Student: How does a binder grip a surface that mixes greasy helical side chains with charged residues and loops?

Tutor: It has to cover the nonpolar parts closely without burying polar groups that lack a partner. Here the target is a death-on-curing family toxin from a type II toxin-antitoxin system of Actinomycetes, and the binder is a nanobody. All structures and outcomes we discuss are computed, not measured.

Student: The target sequence is: MVDYLDREDALTAVEAVLGRPPEIRDHGVLEAALHRPQAQWYGQDIYPDLDTKAAALLLALVGNGPLVEGSKRMGWIATRLFYVLNGRDLRMPHDEVRSLVTRIAAGEEDDVAVVAATLRRYVDAV

The starting nanobody is: QVQLQESGGGLVQAGGSLRLSCAASGNISSILFMGWYRQAPGKERELVASIFFIGRTYYADSVKGRFTISRDNAKNTVYLQMNSLKPEDTAVYYCAAATRPSLGPGYTTDSGYDYWGQGTQVTVSS

Backbone model:
């Protein structure tokens, strides 16, 4: 059974990283993004595995920018913590993280399958 | 490079309470979990409680309802409030910190805890 981040999880994680409470630009966008990994169509998960769920989460948080500032950082930490809640260790080089989240924020990357494949390469990497 | 300093152990009558503290210092930004283990003479060390830095908690069945783990993020300190103490709670209590998840009770296994305190004795008299 997959364990999902809720609003309090994500905001606590972001506060720890920023050193201050984040300012929320759009509460509805935030809630929708956090719920996205468990979205269903006719009772079936739209995102059927952990990596596609993580990609959906990252794309929604970074792409839709629910915070006044820090949405890229929130998106990354939330995605890593989503894996942690499910017993997995996502570790990606900083320059690759920056490149990926920048492309998502710019609208240049929006494909769940492509992002999922990228994340998978760095999950539990030796 | 994480240092853990425990305090709060001692001698208490059955039915009494104690509060253990564990302060973390050093490279604390990498810590995902902090927890309490205990080891009674002639017994294996066992997980008592753990806390994910975002606030989620895990308890061993033997302490549920009696013990509460909590974290003060500003002080990087974890507390174990132990109520309704029993003679079988007598043990050395160790604080531990983990920087990686793994599959197991409390979101990580013993091998996932990289840093350990020196231990504090808790003795519960009948």

How do they meet?

Tutor: Numbering runs sequentially along each chain, with no antibody scheme. In the binder's CDR1 loop, L32 and F33 rest on target V84. In CDR2, F52, F53 and I54 cover a helical patch that includes target A13 and L81, while R56 forms salt bridges with target D3 and D9. CDR3 runs along the target's G87 to R91 loop. Every edit is made to the binder, starting from the running best.

Student: Is it correct that the first trial, S102G/L103S, outperforms the starting design in predicted binding?

Tutor: Correct, it does, and it becomes the running best. In CDR3, L103 lies against target G87, whereas serine only grazes it, as position 102 does before and after. Binder Y107 gains contact with target L85. Smaller residues may let the loop settle better, though neither edit can be credited alone.

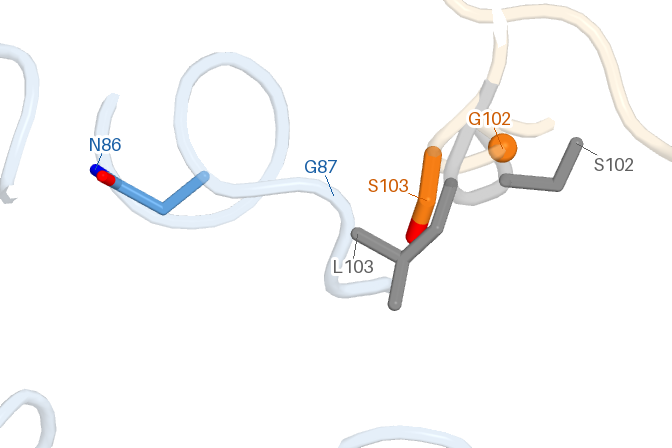
S102G/L103S beside target N86 and G87, with old side chains gray, new ones orange and target residues blue. Here and below, any dashes link polar atoms that lie close in one sampled model; only those that persist from model to model count as bonds in the text.

Student: Pick the word for the predicted binding of F33H/P101S: stronger or weaker?

Tutor: Weaker, by far. Binder F33 and P101 both lean on target V84, and the variant has no reliable placement. Two polar replacements plausibly make a poor cover for valine.

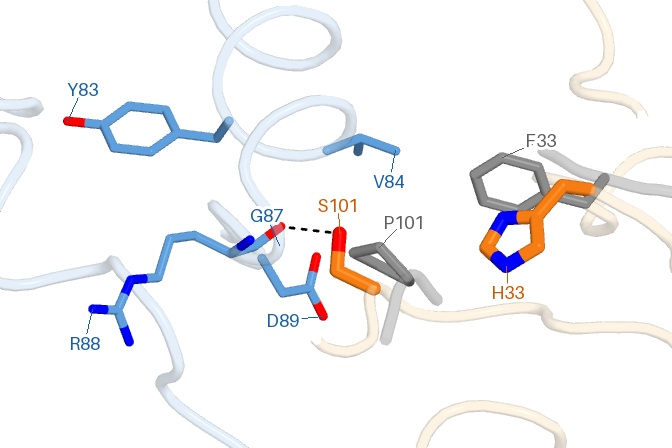
F33H/P101S near target V84 and G87 to D89.

Student: Is F53Y/P101S predicted to bind worse than the running best?

Tutor: Yes, far worse. Binder F53 now touches target A13, A16 and L81, but tyrosine keeps only L81. Serine merely brushes V84 and D89, where proline sits snugly. Either loss could be responsible.

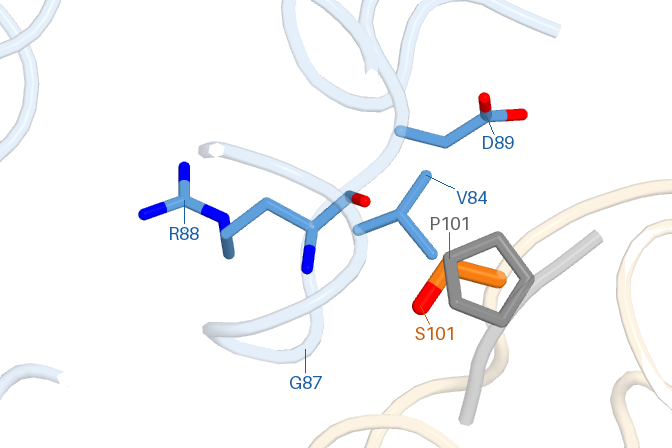
P101S beside target V84, G87, R88 and D89.

Student: Does P101F/Y107D leave predicted binding intact?

Tutor: No, it impairs it severely, and the binder docks differently. Position 101 leaves target V84 and D89 for W76 and R80, while 107 leaves L85 and just skims R73. Phenylalanine may be too bulky for the original site, and aspartate is a poor partner for leucine.

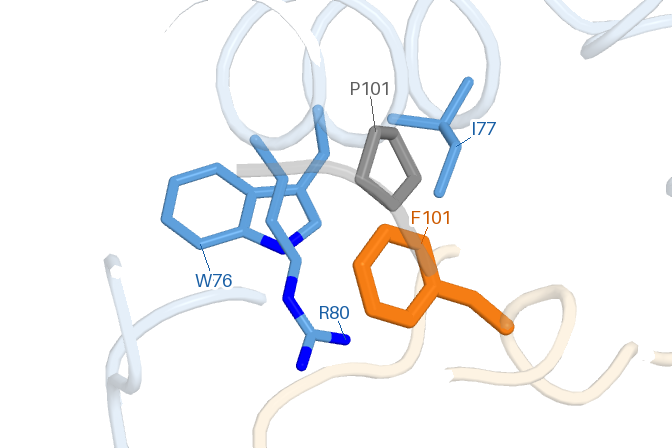
P101F near target W76, I77 and R80, with the old binder laid onto the new pose.

Student: Would F53Y/R100K be expected to outperform the running best?

Tutor: No, it underperforms badly, with no dependable pose. Binder R100 only skirts target D89 and R91, and lysine keeps its charge. Suspicion falls more on the hydroxyl added at 53, facing nonpolar target residues, but that is an inference.

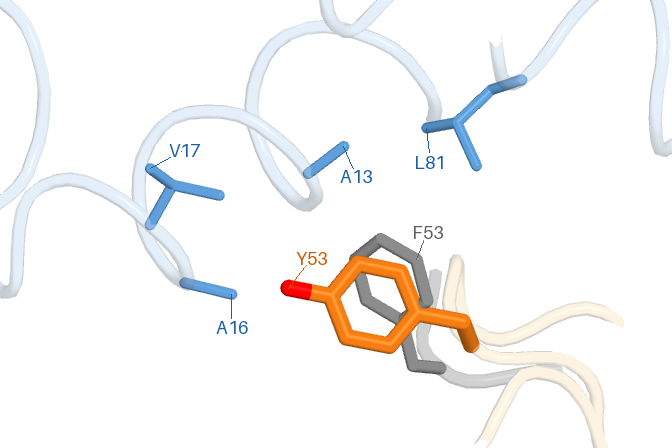
F53Y beside target A13, A16, V17 and L81.

Student: Is I54D/Y107F stronger or weaker in the predictions?

Tutor: Much weaker, and its position is uncertain. Binder I54 lies against target D9 and A13, so aspartate would bring like charges together. That seems more disruptive than removing a hydroxyl from the ring touching target L85.

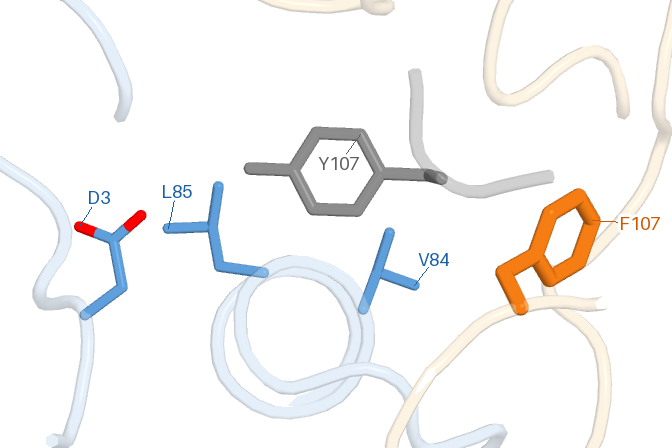
Y107F near target D3, V84 and L85, with the variant laid onto the earlier design's pose.

Student: Is F33W/P101R a worse binder, as modelled?

Tutor: Yes, much worse, and no convincing complex emerges. Both original residues touch target V84, and both replacements are larger. Arginine could in principle pair with target D89, but crowding may outweigh that.

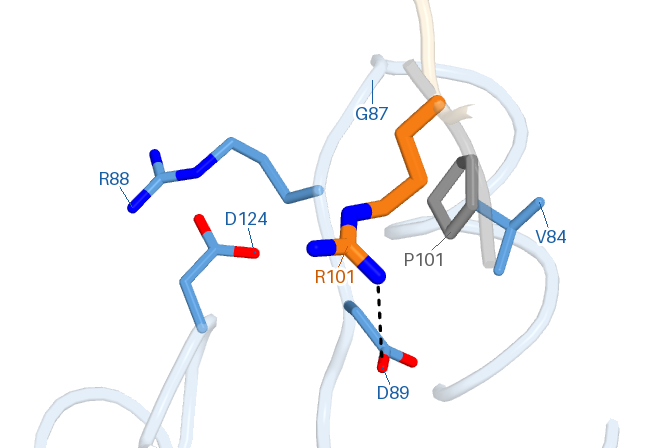
P101R near target V84, R88, D89 and D124.

Student: Does predicted binding survive F53Y/R100H?

Tutor: No, it drops sharply, without a trustworthy pose. Histidine largely removes the binder's positive charge near target R91, yet the pair fares poorly, as the lysine version does. Their shared tyrosine, replacing the ring on target A13, A16 and L81, is a plausible cause.

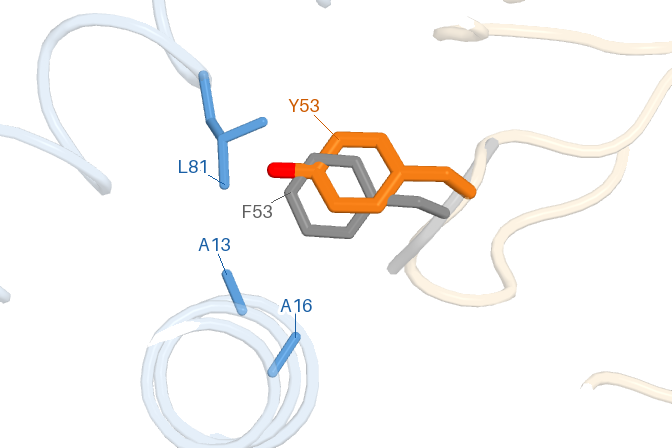
F53Y beside target A13, A16 and L81.

Student: Is it fair to say S103D/Y107L is predicted to beat the running best?

Tutor: No, it falls far short, and the pose shifts. Position 103 loses its light touch on target G87, and 107 moves from target L85 to R73, V97 and V101. Binder P101 leaves target D89, and binder T99 loses a backbone hydrogen bond to target R91. The new contacts apparently cannot compensate for loosening the loop.

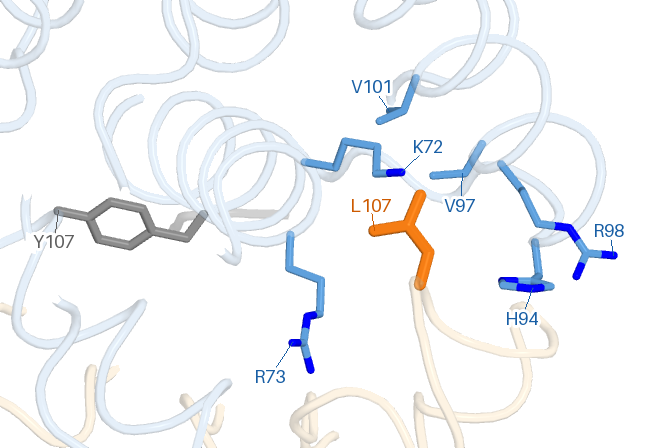
Y107L near target R73, V97 and V101, with the old binder laid onto the new pose.

Student: Stronger or weaker predicted binding for F52N/R56N?

Tutor: Far weaker, with no credible placement. Binder F52 covers target L81, V84 and L85. Binder R56 pairs with target D3 and D9, hydrogen-bonds to the Y4 backbone and touches L85. Short, neutral asparagine is unlikely to replace either the greasy cover or the salt bridges.

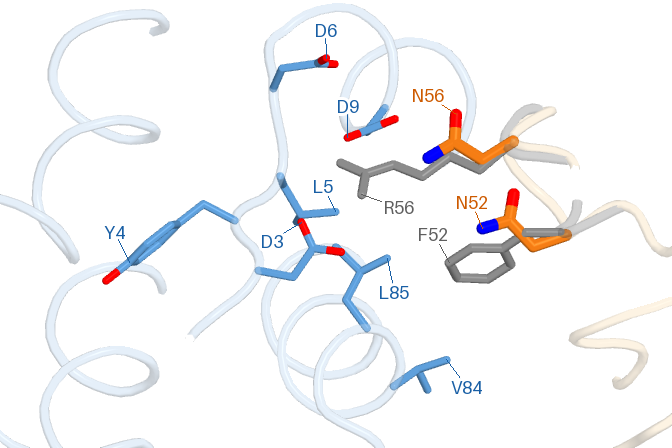
F52N/R56N near target D3, D9, V84 and L85, with the variant laid onto the earlier design's pose.

Student: Is F52L/P101G expected to bind worse than the running best?

Tutor: No, better, so both edits are carried forward. Leucine keeps only target L81. Glycine gives up proline's packing but makes a backbone hydrogen bond to target D89, perhaps helped by its flexibility and the NH that proline lacks.

Neighbors adjust too. Binder F53 trades target L81 for I77, binder I54 gains L81, binder T99 switches its backbone bond from R91 to R80, and binder Y107 leaves L85. The gain may come from this whole rearrangement.

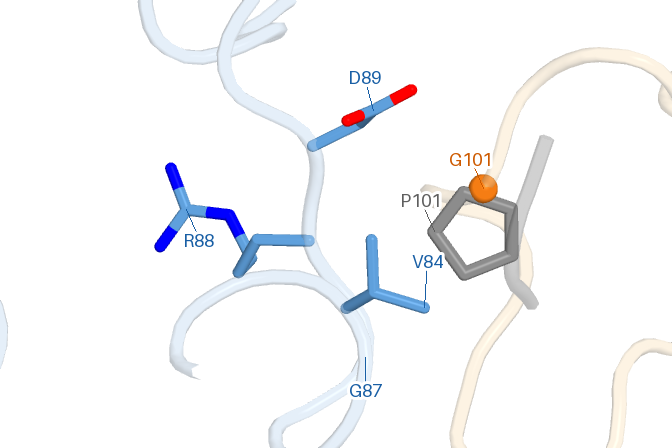
P101G beside target V84, G87, R88 and D89.

Student: Does I54G/G101P preserve predicted binding?

Tutor: No, it harms it greatly, and the pose shifts. Binder I54 fits against target D9, T12, A13 and L81, which glycine hardly reaches. Proline restores packing on target V84 and the loop but loses the D89 hydrogen bond, and binder F53 leaves target A16. Since earlier designs tolerate that proline, the missing isoleucine may matter more.

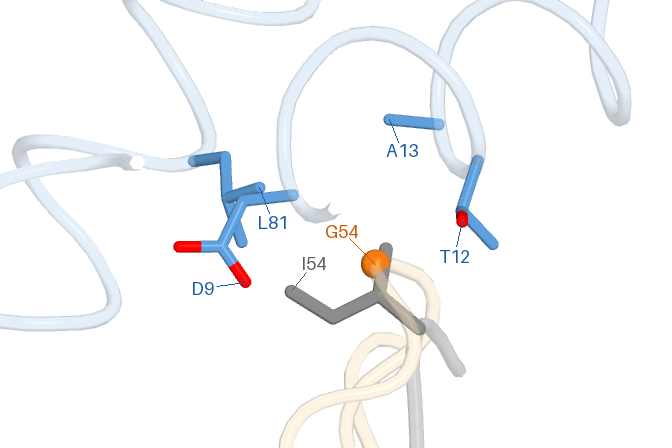
I54G beside target D9, T12, A13 and L81.

Student: Does F53Y/Y58P outperform the new running best in the predictions?

Tutor: No, it does far worse, in a different pose. Position 53 exchanges target A13 and I77 for T12, keeping A16. Proline meets target V84 and L85, where binder Y58 only brushes L85, but it may distort the strand flanking CDR2.

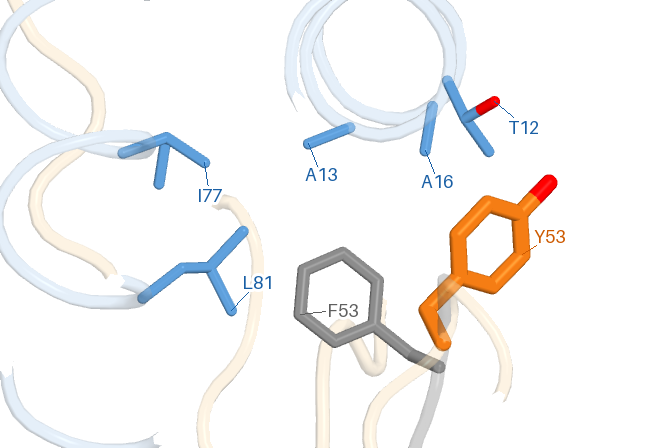
F53Y among target T12, A13, A16, I77 and L81.

Student: Which way does predicted binding go with F53Y/I54N?

Tutor: Much weaker, and no pose is clear. These binder neighbors together cover target A13, A16, I77 and L81. Making both more polar probably raises the cost of shedding water there.

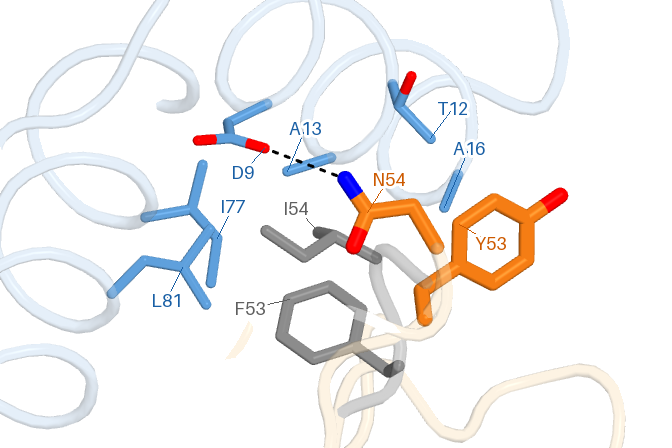
F53Y/I54N near target D9, A13, A16, I77 and L81.

Student: Is F53Y/T99L predicted to be worse?

Tutor: Yes, by a wide margin, and it binds in another arrangement. Tyrosine retains only target A16, and position 99 goes from a backbone hydrogen bond with target R80 to a glancing contact. Leucine has the same backbone groups, so the loss probably reflects repositioning.

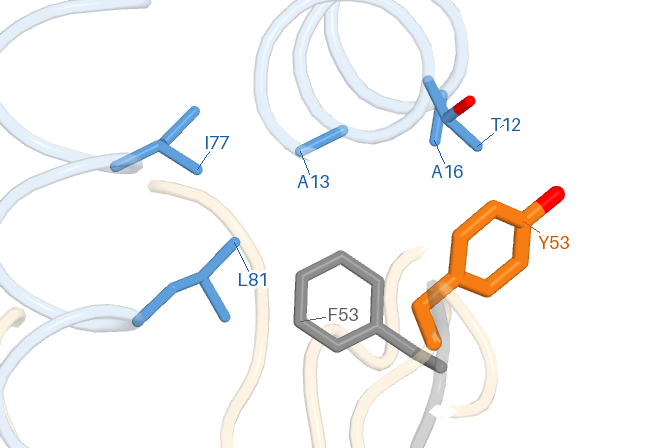
F53Y near target A13, A16, I77 and L81.

Student: Does L52H/I54G leave modelled binding intact?

Tutor: No, it suffers heavily, and the placement is unreliable. Binder L52 and I54 both touch target L81. A polar ring at one position and no side chain at the other would leave that leucine poorly covered.

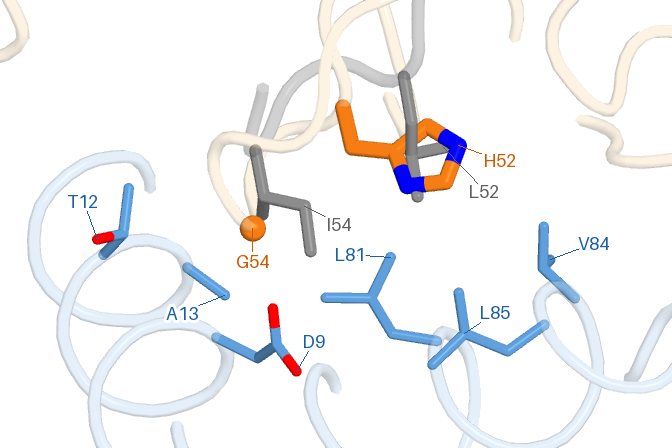
L52H/I54G near target D9, A13, L81 and V84.

Student: Is it correct that F33S/G102M comes out ahead in predicted binding?

Tutor: Incorrect, it is far behind, with no well-defined complex. Serine removes the binder's ring from target V84. Binder G102 now hydrogen-bonds backbone to backbone with target R88, a close approach that methionine might obstruct.

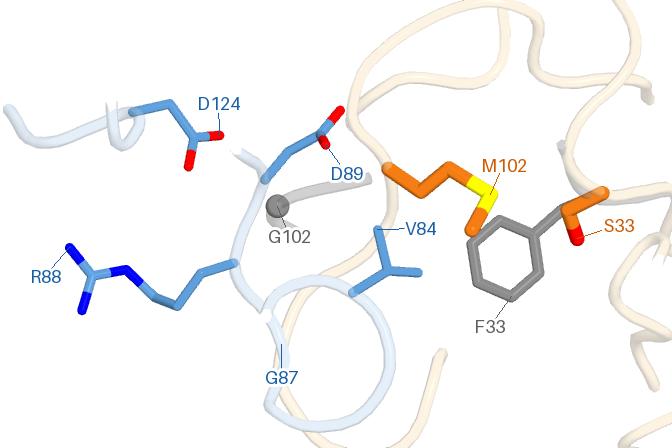
F33S/G102M near target V84, G87, R88 and D89, with the variant laid onto the earlier design's pose.

Student: And F53M/G102T: predicted stronger or weaker?

Tutor: Far weaker. Methionine touches target I77 and L81 but abandons A13 and A16. Threonine loses the bond to target R88 and only grazes G87. Binder L32 also leaves target V84, and binder I54 leaves T12 and L81. Being nonpolar may not suffice at 53, though the branched residue at 102 could equally be responsible.

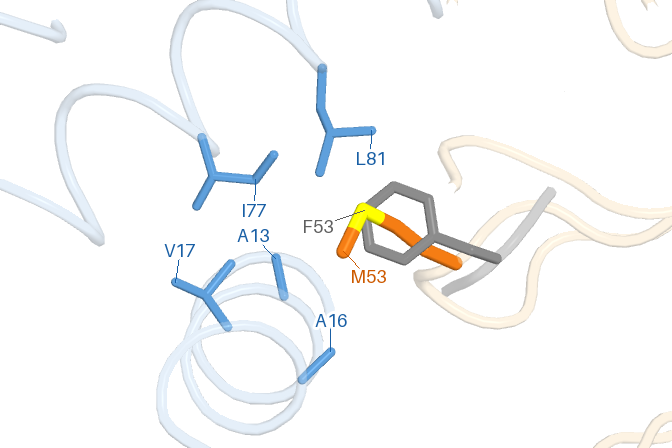
F53M beside target A13, A16, I77 and L81.

Student: Which design is best overall?

Tutor: The one carrying F52L/P101G/S102G/L103S. It is predicted to bind far better than the start, with moderate confidence in its interface. Its sequence is: QVQLQESGGGLVQAGGSLRLSCAASGNISSILFMGWYRQAPGKERELVASILFIGRTYYADSVKGRFTISRDNAKNTVYLQMNSLKPEDTAVYYCAAATRGGSGPGYTTDSGYDYWGQGTQVTVSS

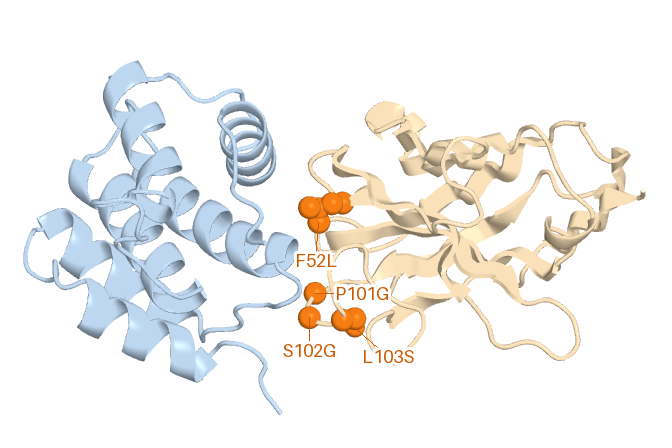
The whole final complex, with the target pale blue, the binder pale orange and side chains that differ from the start as orange spheres.

Student: So what does this target want from a binder?

Tutor: The predictions favor nonpolar cover for its helices: binder L32 and F33 on target V84, L52 on L81, F53 on A13, A16 and I77, and I54 between D9 and L81. They favor keeping binder R56 beside target D3 and D9. In CDR3 they favor small residues at 101 to 103, with glycines whose backbones bond to target D89 and R88, while binder T99 bonds to target R80.

They disfavor polar replacements at binder 33 and 52 to 54, including tyrosine at 53, along with glycine at 54 and bulky side chains at 101 or 102. All the edits come in pairs, so these preferences are inferred from patterns and none is isolated.